The target was a phage protein from Lachnospiraceae, possibly a single domain of it. Its site was mostly helical, with a hydrophobic patch beside a pair of acidic residues and a stretch rich in lysine and arginine near the C-terminus.

Target sequence: MSELEMNGSIVQLNFGMGFLRRINREVSIPVDGAPGLKEDVGLRYAVGGLLEGDVNTLVNVLYTANTNCEQRVTKDFIDKFIEDETTDIDKVFEDVLGFLKNSNATKKGTISAIENVEKANKLREAKLKAQMEAMA

Starting nanobody: QVQLVESGGGLVRTGGSLRLSCAASGSIPFIFSAKWYRQAPGLQREWIATIYSSGNTDYASSVEGRFTGSRENEETVYLYLNNLEPEDTAVYYCEVLALLSLSYYWGQGTQVTVSS

Backbone model:
């Protein structure tokens, strides 16, 4: 059980199996080479969005993690927290990524998604460098 | 194989509007996120917009309020250019991340020319 202060209240966040199932089902994609089969990849997408600084993803992750908690908040409540000029948004992104890395339900999927994004970035940088050298 | 194709550019008068699109030719993995850049002659490439996987968008200050990025689906993104000025003349590029293939794609660009 994790928590964050939002708008003067302590908001509980549960990154357990309920969160994992809900977030994963938000994005389903076809399995390559297996017509008719789909894979639930919502955690991968959520981690990717967090790494890119996508505030809509941040709101959705916070809301979904709060869904299994006894005292729930609305998306509007979370929106106001994000919009508040006193909120250190970069720290919120880092805290949420930390919660995902530390929960048994999400730790391995989160680390795998981070590694996938890092691999994609390295390939992008190598491709850009090769293009610059060809132009010189 | 898979190529990303920008289209919708052209010649337009000052104050005019254009819609640029960015789509794959052939089988493309689902688009996770997209960025729009532009490059005017003799200048460095300038980031102008990000369209996130959620559909949220961010803009460079030079185009905010005039340009709107959006996505139609997992295969196509748009950039709406409004109130165009001669300084917007450039080649516009789209770069996408396809998270399934762990690949970035970008195309050859589409020319936008704004006349006075």
């Amino acid at each position: 059980m994790s928590e964050l202060e939002m708008n003067g209240s302590i908001v509980q966040l549960n990154f357990g199996m309920g969160f994992l199932r809900r977030i994963n089902r938000e994005v389903s994609i076809p399995v390559d080479g297996a017509p008719g089969l789909k894979e639930d990849v919502g955690l991968r997408y959520a981690v990717g969005g967090l790494l890119e600084g996508d505030v809509n993803t941040l709101v959705n992750v916070l809301y979904t993690a709060n869904t299994n908690c006894e005292q729930r908040v609305t998306k509007d409540f979370i929106d106001k927290f994000i919009e508040d000029e006193t909120t250190d948004i970069d720290k919120v992104f880092e805290d949420v990524l930390g919660f995902l890395k530390n929960s048994n339900a999400t730790k391995k999927g989160t680390i795998s998604a981070i590694e996938n994004v890092e691999k994609a970035n390295k390939l992008r940088e190598a491709k850009l460098k090769a293009q610059m050298e060809a132009m010189a | 194989q898979v190529q990303l194709v920008e289209s919708g550019g052209g010649l337009v008068r000052t104050g005019g509007s254009l819609r640029l699109s960015c789509a794959a030719s052939g089988s493309i993995p689902f688009i996770f996120s997209a960025k729009w850049y532009r490059q005017a002659p003799g200048l460095q490439r300038e980031w102008i917009a990000t369209i996130y996987s959620s559909g949220n968008t961010d803009y460079a200050s030079s185009v905010e309020g005039r340009f709107t990025g959006s996505r139609e689906n997992e295969e196509t993104v748009y950039l709406y250019l409004n109130n165009l000025e001669p300084e917007d003349t450039a080649v516009y590029y789209c770069e996408v991340l396809a998270l399934l293939s762990l690949s970035y794609y970008w195309g050859q660009g589409t020319q936008v020319t704004v006349s006075s």

Numbering is sequential along each chain, not by an antibody scheme. All structures and outcomes here were computed, so the rankings reflect predictions rather than measured affinities.

In the starting model, the binder's Phe30, Phe32, Leu99 and Leu100 covered the patch around target Ile29 and Tyr45. Its Ser33, Tyr52 and Ser54 met the acidic pair, target Glu52 and Asp54, while its Glu95, Tyr104 and Trp106 lay along the helix bearing target Arg124. This nanobody was the first working design, the one each new design was built from and compared with until another outranked it.

F30M/F32L, in CDR1, ranked far lower. Binder Phe30 had rested on target Ile29 and Pro30, and Phe32 on target Tyr45, Gly48 and Glu52. With both rings replaced by aliphatic side chains, the nanobody could not be placed reliably. Lost packing area may have been the cause, but neither change could be singled out.

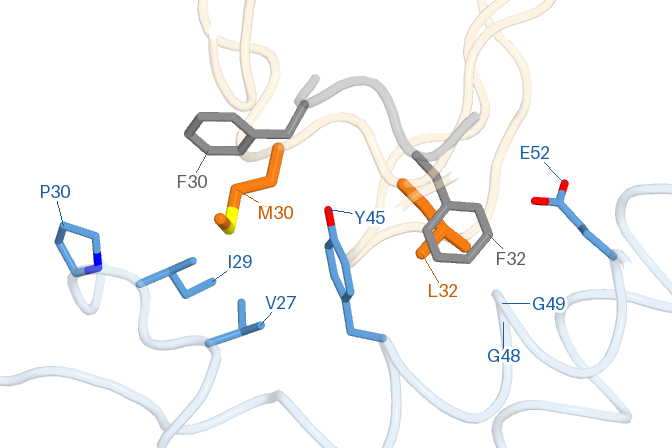
F30M/F32L is shown with old side chains in gray, new ones in orange, and target residues, including Ile29, Pro30 and Tyr45, in blue. Here and below, any dashes link polar atoms that lie close in one sampled model; the description keeps to bonds found in a majority of the models.

S53K, in CDR2, was predicted to impair binding severely. The serine had only grazed target Gly49, Asp54 and Thr57. A lysine might seem suited to the nearby aspartate, but no convincing complex emerged, perhaps because there was too little room for a long side chain.

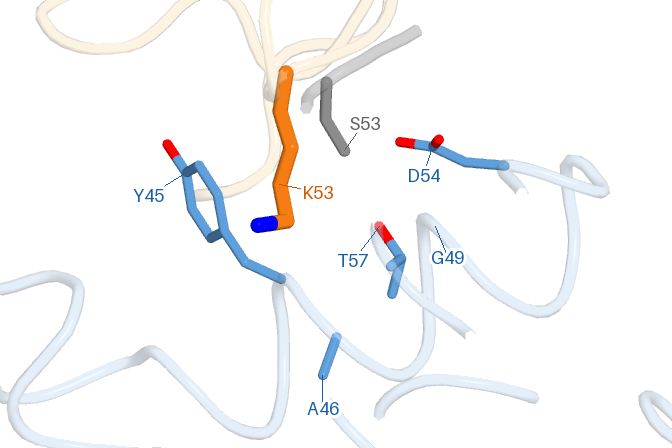
S53K is shown beside target Gly49, Asp54 and Thr57.

L97R/L99I, in CDR3, left the ranking about the same. Binder Leu97 had hardly reached the target, whereas Arg97 made a salt bridge to target Glu52 and a hydrogen bond to Asn121. Binder Ile99 stayed on target Tyr45 and traded Arg44 for Ile29. The new polar contacts may only have repaid the cost of taking charged groups out of water, and the pair was not kept.

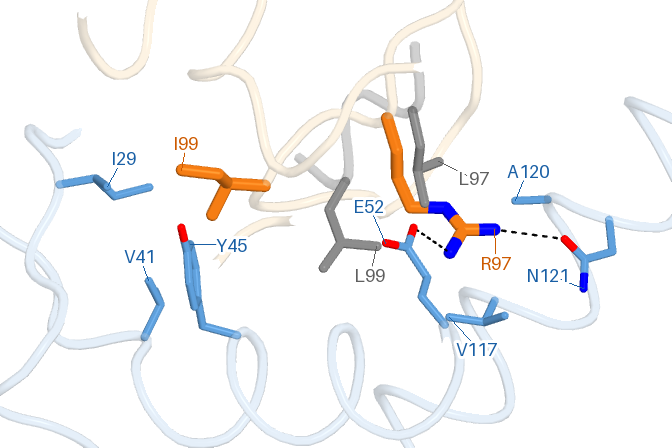
L97R/L99I is shown with target Ile29, Tyr45, Glu52 and Asn121.

F32L/L99I ranked worse. Binder Leu32 still lay against target Tyr45 and Gly48 but no longer reached Glu52, while Ile99 kept the partners leucine had. Contact between binder Asn56 and target Asn56 also lapsed, although binder Arg45 picked up target Leu128. The smaller side chain at 32 was a plausible cause, but was not isolated here.

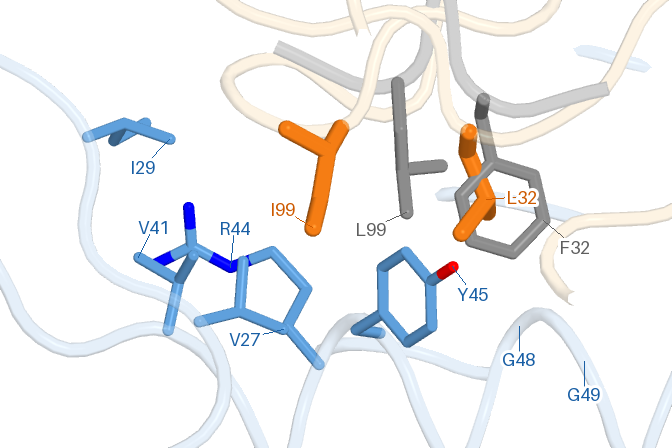
F32L/L99I is shown with target Arg44, Tyr45 and Gly48.

With F32V/S33G, the design ranked far worse. The changes removed both the ring against target Tyr45 and the hydroxyl that hydrogen-bonded to target Glu52, and the binding mode became uncertain. Valine was probably too short to fill the space, and glycine may also have loosened the backbone.

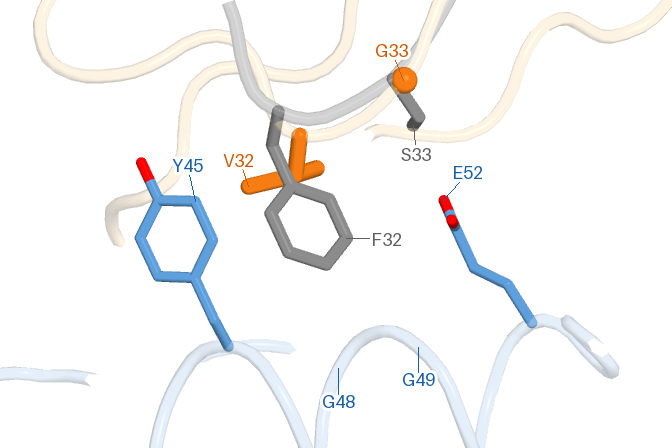
F32V/S33G is laid onto the earlier design's pose, beside target Tyr45, Gly48 and Glu52.

F30L/S33G was also predicted to impair binding greatly. Leucine replaced the ring on target Ile29 and Pro30, the hydroxyl facing target Glu52 was again removed, and there was no dependable model to inspect. The shared change suggested that binder Ser33 mattered, though it was never altered alone.

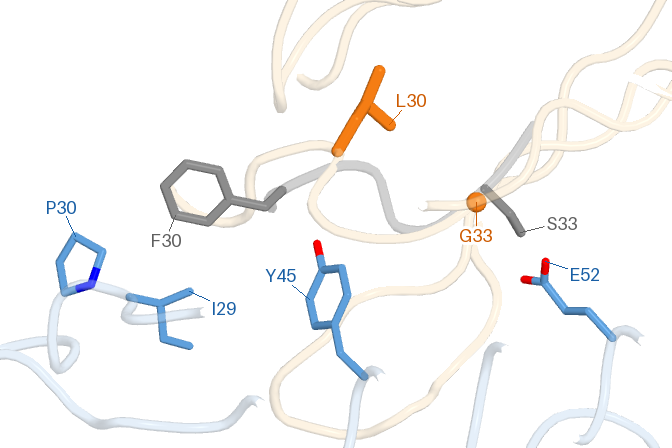
F30L/S33G is shown with target Ile29, Pro30 and Glu52.

F30Y/Y104F ranked about level with the working design and was not retained. Binder Tyr30 sat on target Ile29 and Pro30 as phenylalanine had. Binder Phe104 gave up the hydrogen bond to target Asn121 but still lay against Ala120, Asn121 and Arg124, suggesting that the hydroxyl added little.

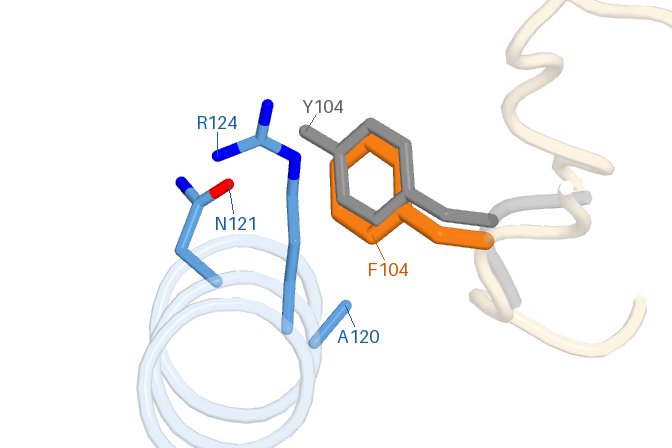
Y104F is shown against target Ala120, Asn121 and Arg124.

Y52N/S54N ranked much lower. Binder Tyr52 had lain across target Glu52 and Asp54, and binder Ser54 had hydrogen-bonded to that aspartate through both backbone and side chain. The two asparagines gave no trustworthy pose, possibly because they could reproduce neither the ring's broad surface nor the serine's compact geometry.

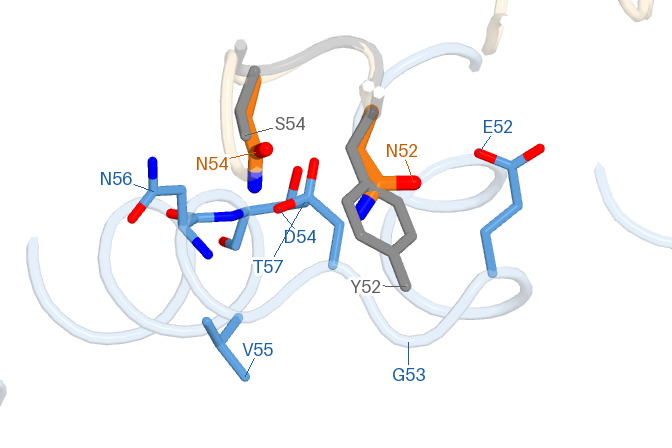
Y52N/S54N is laid onto the earlier design's pose, near target Glu52, Asp54 and Asn56.

The single change L100Y was predicted to impair binding sharply. Leucine had nestled against target Ile29, and with tyrosine the nanobody had no well-defined placement. A longer, rigid ring with a polar tip may have fitted this hydrophobic spot poorly.

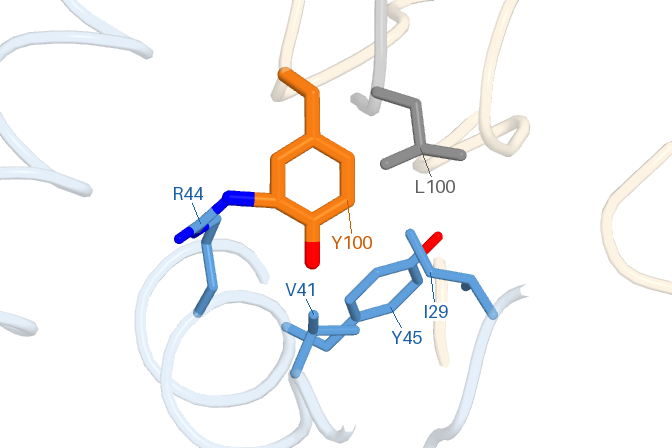
L100Y is shown among target Ile29, Val41, Arg44 and Tyr45.

F30D/Y52K ranked higher and became the working design. Binder Asp30 gave up packing on target Ile29 and Pro30 for a backbone hydrogen bond to target Tyr45. Binder Pro29 took over the contact with target Pro30, and binder Leu100 gained target Val41. Binder Lys52 still lay on target Glu52 and Asp54 and added a hydrogen bond to the backbone of target Gly53. Its charge may have suited the acidic surroundings, but no salt bridge appeared, and the gain could not be assigned to either change.

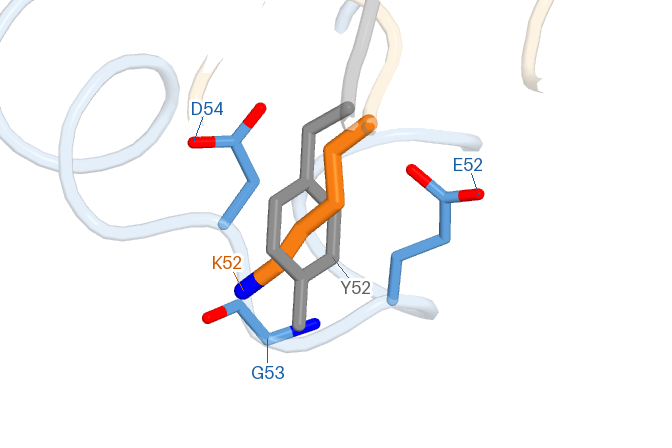
Y52K is shown with target Glu52, Gly53 and Asp54.

On this background, L97R ranked far worse. Leucine had only brushed target Ala120, yet arginine left the complex unresolved. It had been tolerated earlier alongside L99I, so context evidently mattered. It may have competed with binder Lys52 near target Glu52, but the contacts did not establish that.

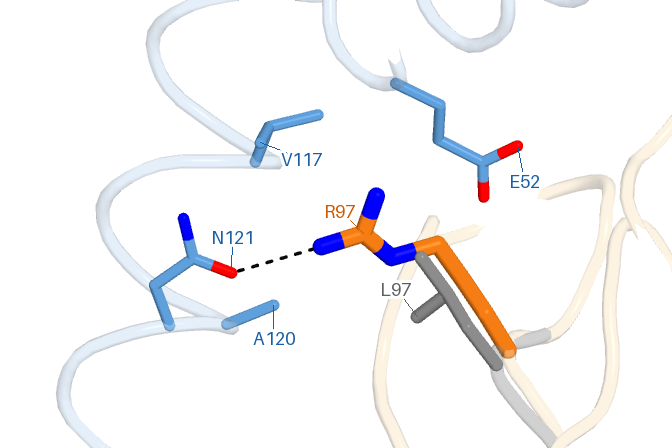
L97R is shown near target Glu52, Ala120 and Asn121.

F32L alone was predicted to impair binding. Leucine touched target Tyr45, Gly48 and Glu52 just as phenylalanine had, while binder Leu99 regained target Arg44 and binder Leu102 lost target Ala120. These small shifts did not clearly explain the drop.

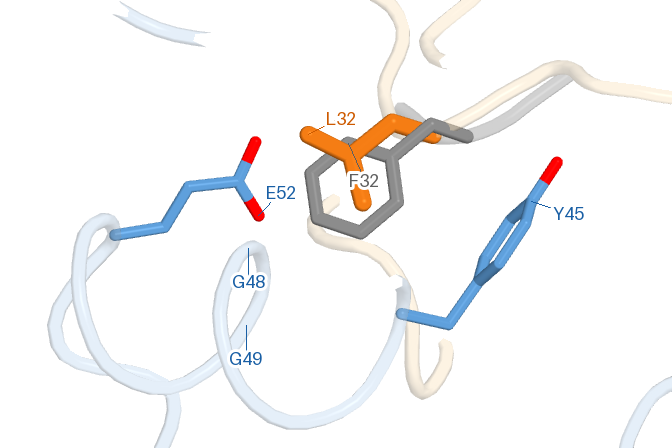
F32L is shown against target Tyr45, Gly48 and Glu52.

K52F was predicted to improve binding and was carried forward. The ring spread across target Glu52, Gly53 and Asp54, replacing lysine's hydrogen bond with packing. Binder Asn56 gained a hydrogen bond to target Asp54 and contact with target Asn56, while binder Ser54 lost some hydrogen bonding and binder Pro29 left target Pro30. Despite its charge, this patch seemed to favor a flat cover over a cation, plausibly because glycine leaves the backbone open to a ring.

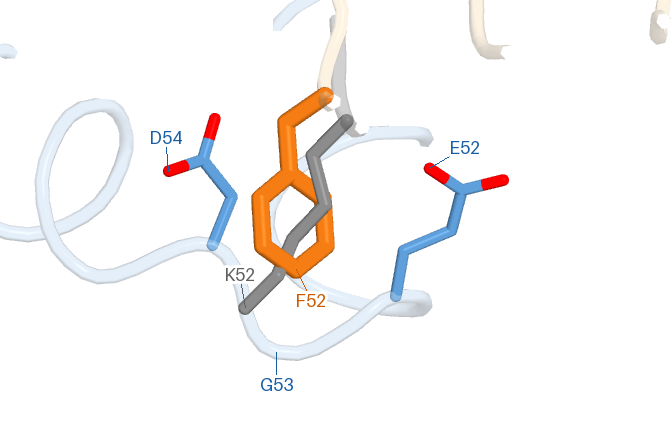
K52F is shown with target Glu52, Gly53 and Asp54.

F32L/L102T ranked better, and both changes entered the working design. Binder Leu32 kept the ring's partners. Binder Thr102 touched only target Asn116, where leucine had also reached Lys119 and Ala120. Elsewhere, binder Lys35 formed a salt bridge with target Glu52, and binder Leu97 and Leu99 settled on target Ala120 and Arg44, respectively. Binder Leu100 left that arginine, and binder Tyr104 lost its hydrogen bond to target Asn121. Since F32L alone had ranked lower, the smaller threonine may have helped by letting its neighbors settle. However, L102T was never tried alone, and binder position 52 had changed in between.

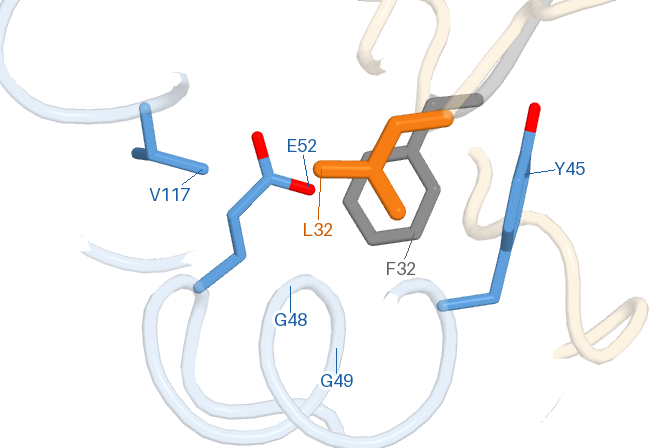
F32L is shown with target Tyr45, Gly48, Glu52 and Val117.

D58H/Y104L made little difference to the ranking and was set aside. Either residue at binder position 58 only skimmed target Gly53. Binder Leu104 stayed on target Arg124 and exchanged Ala120 for Leu123. Binder Lys35 lost its salt bridge and came near the like-charged target Arg124, perhaps offsetting gains such as a hydrogen bond from binder Gln39 to target Gln131.

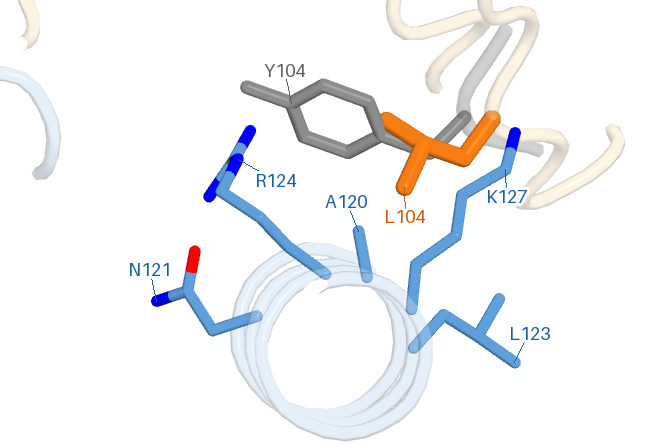
Y104L is shown beside target Ala120, Leu123 and Arg124.

The best design overall carried F30D/F32L/Y52F/L102T. It ranked far higher than the starting nanobody, and its interface was predicted with confidence.

Final sequence: QVQLVESGGGLVRTGGSLRLSCAASGSIPDILSAKWYRQAPGLQREWIATIFSSGNTDYASSVEGRFTGSRENEETVYLYLNNLEPEDTAVYYCEVLALLSTSYYWGQGTQVTVSS

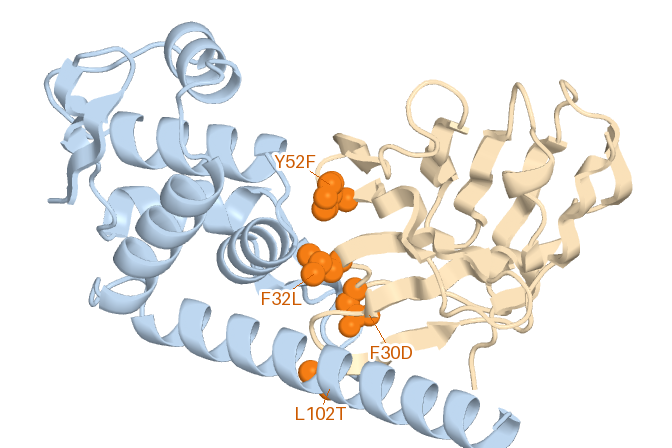
The whole final complex is shown with the target in pale blue, the binder in pale orange, and side chains that differ from the start as orange spheres.

At target Glu52 to Asp54, the predictions favored a ring surrounded by polar partners. Binder Phe52 covered the patch, Ser33, Ser54 and Asn56 hydrogen-bonded to its carboxylates, and Lys35 supplied a counter-charge. Around target Ile29 and Tyr45, they favored hydrophobic side chains at binder positions 32, 99 and 100, with leucine at 32 succeeding only alongside Phe52 and Thr102. Binder position 30 could do without a ring, contributing through a backbone hydrogen bond as aspartate. Along the C-terminal helix, the favored design placed a small threonine at 102 and surrounded target Arg124 with binder Glu95, Tyr37, Tyr104 and Trp106, although other hydrophobic residues seemed tolerable at 104.

The predictions argued against lysine at binder position 53, tyrosine at 100 and, at least alongside Lys52, arginine at 97. They also disfavored paired changes that removed both CDR1 rings, removed one along with the Ser33 hydroxyl, or put asparagine at both 52 and 54.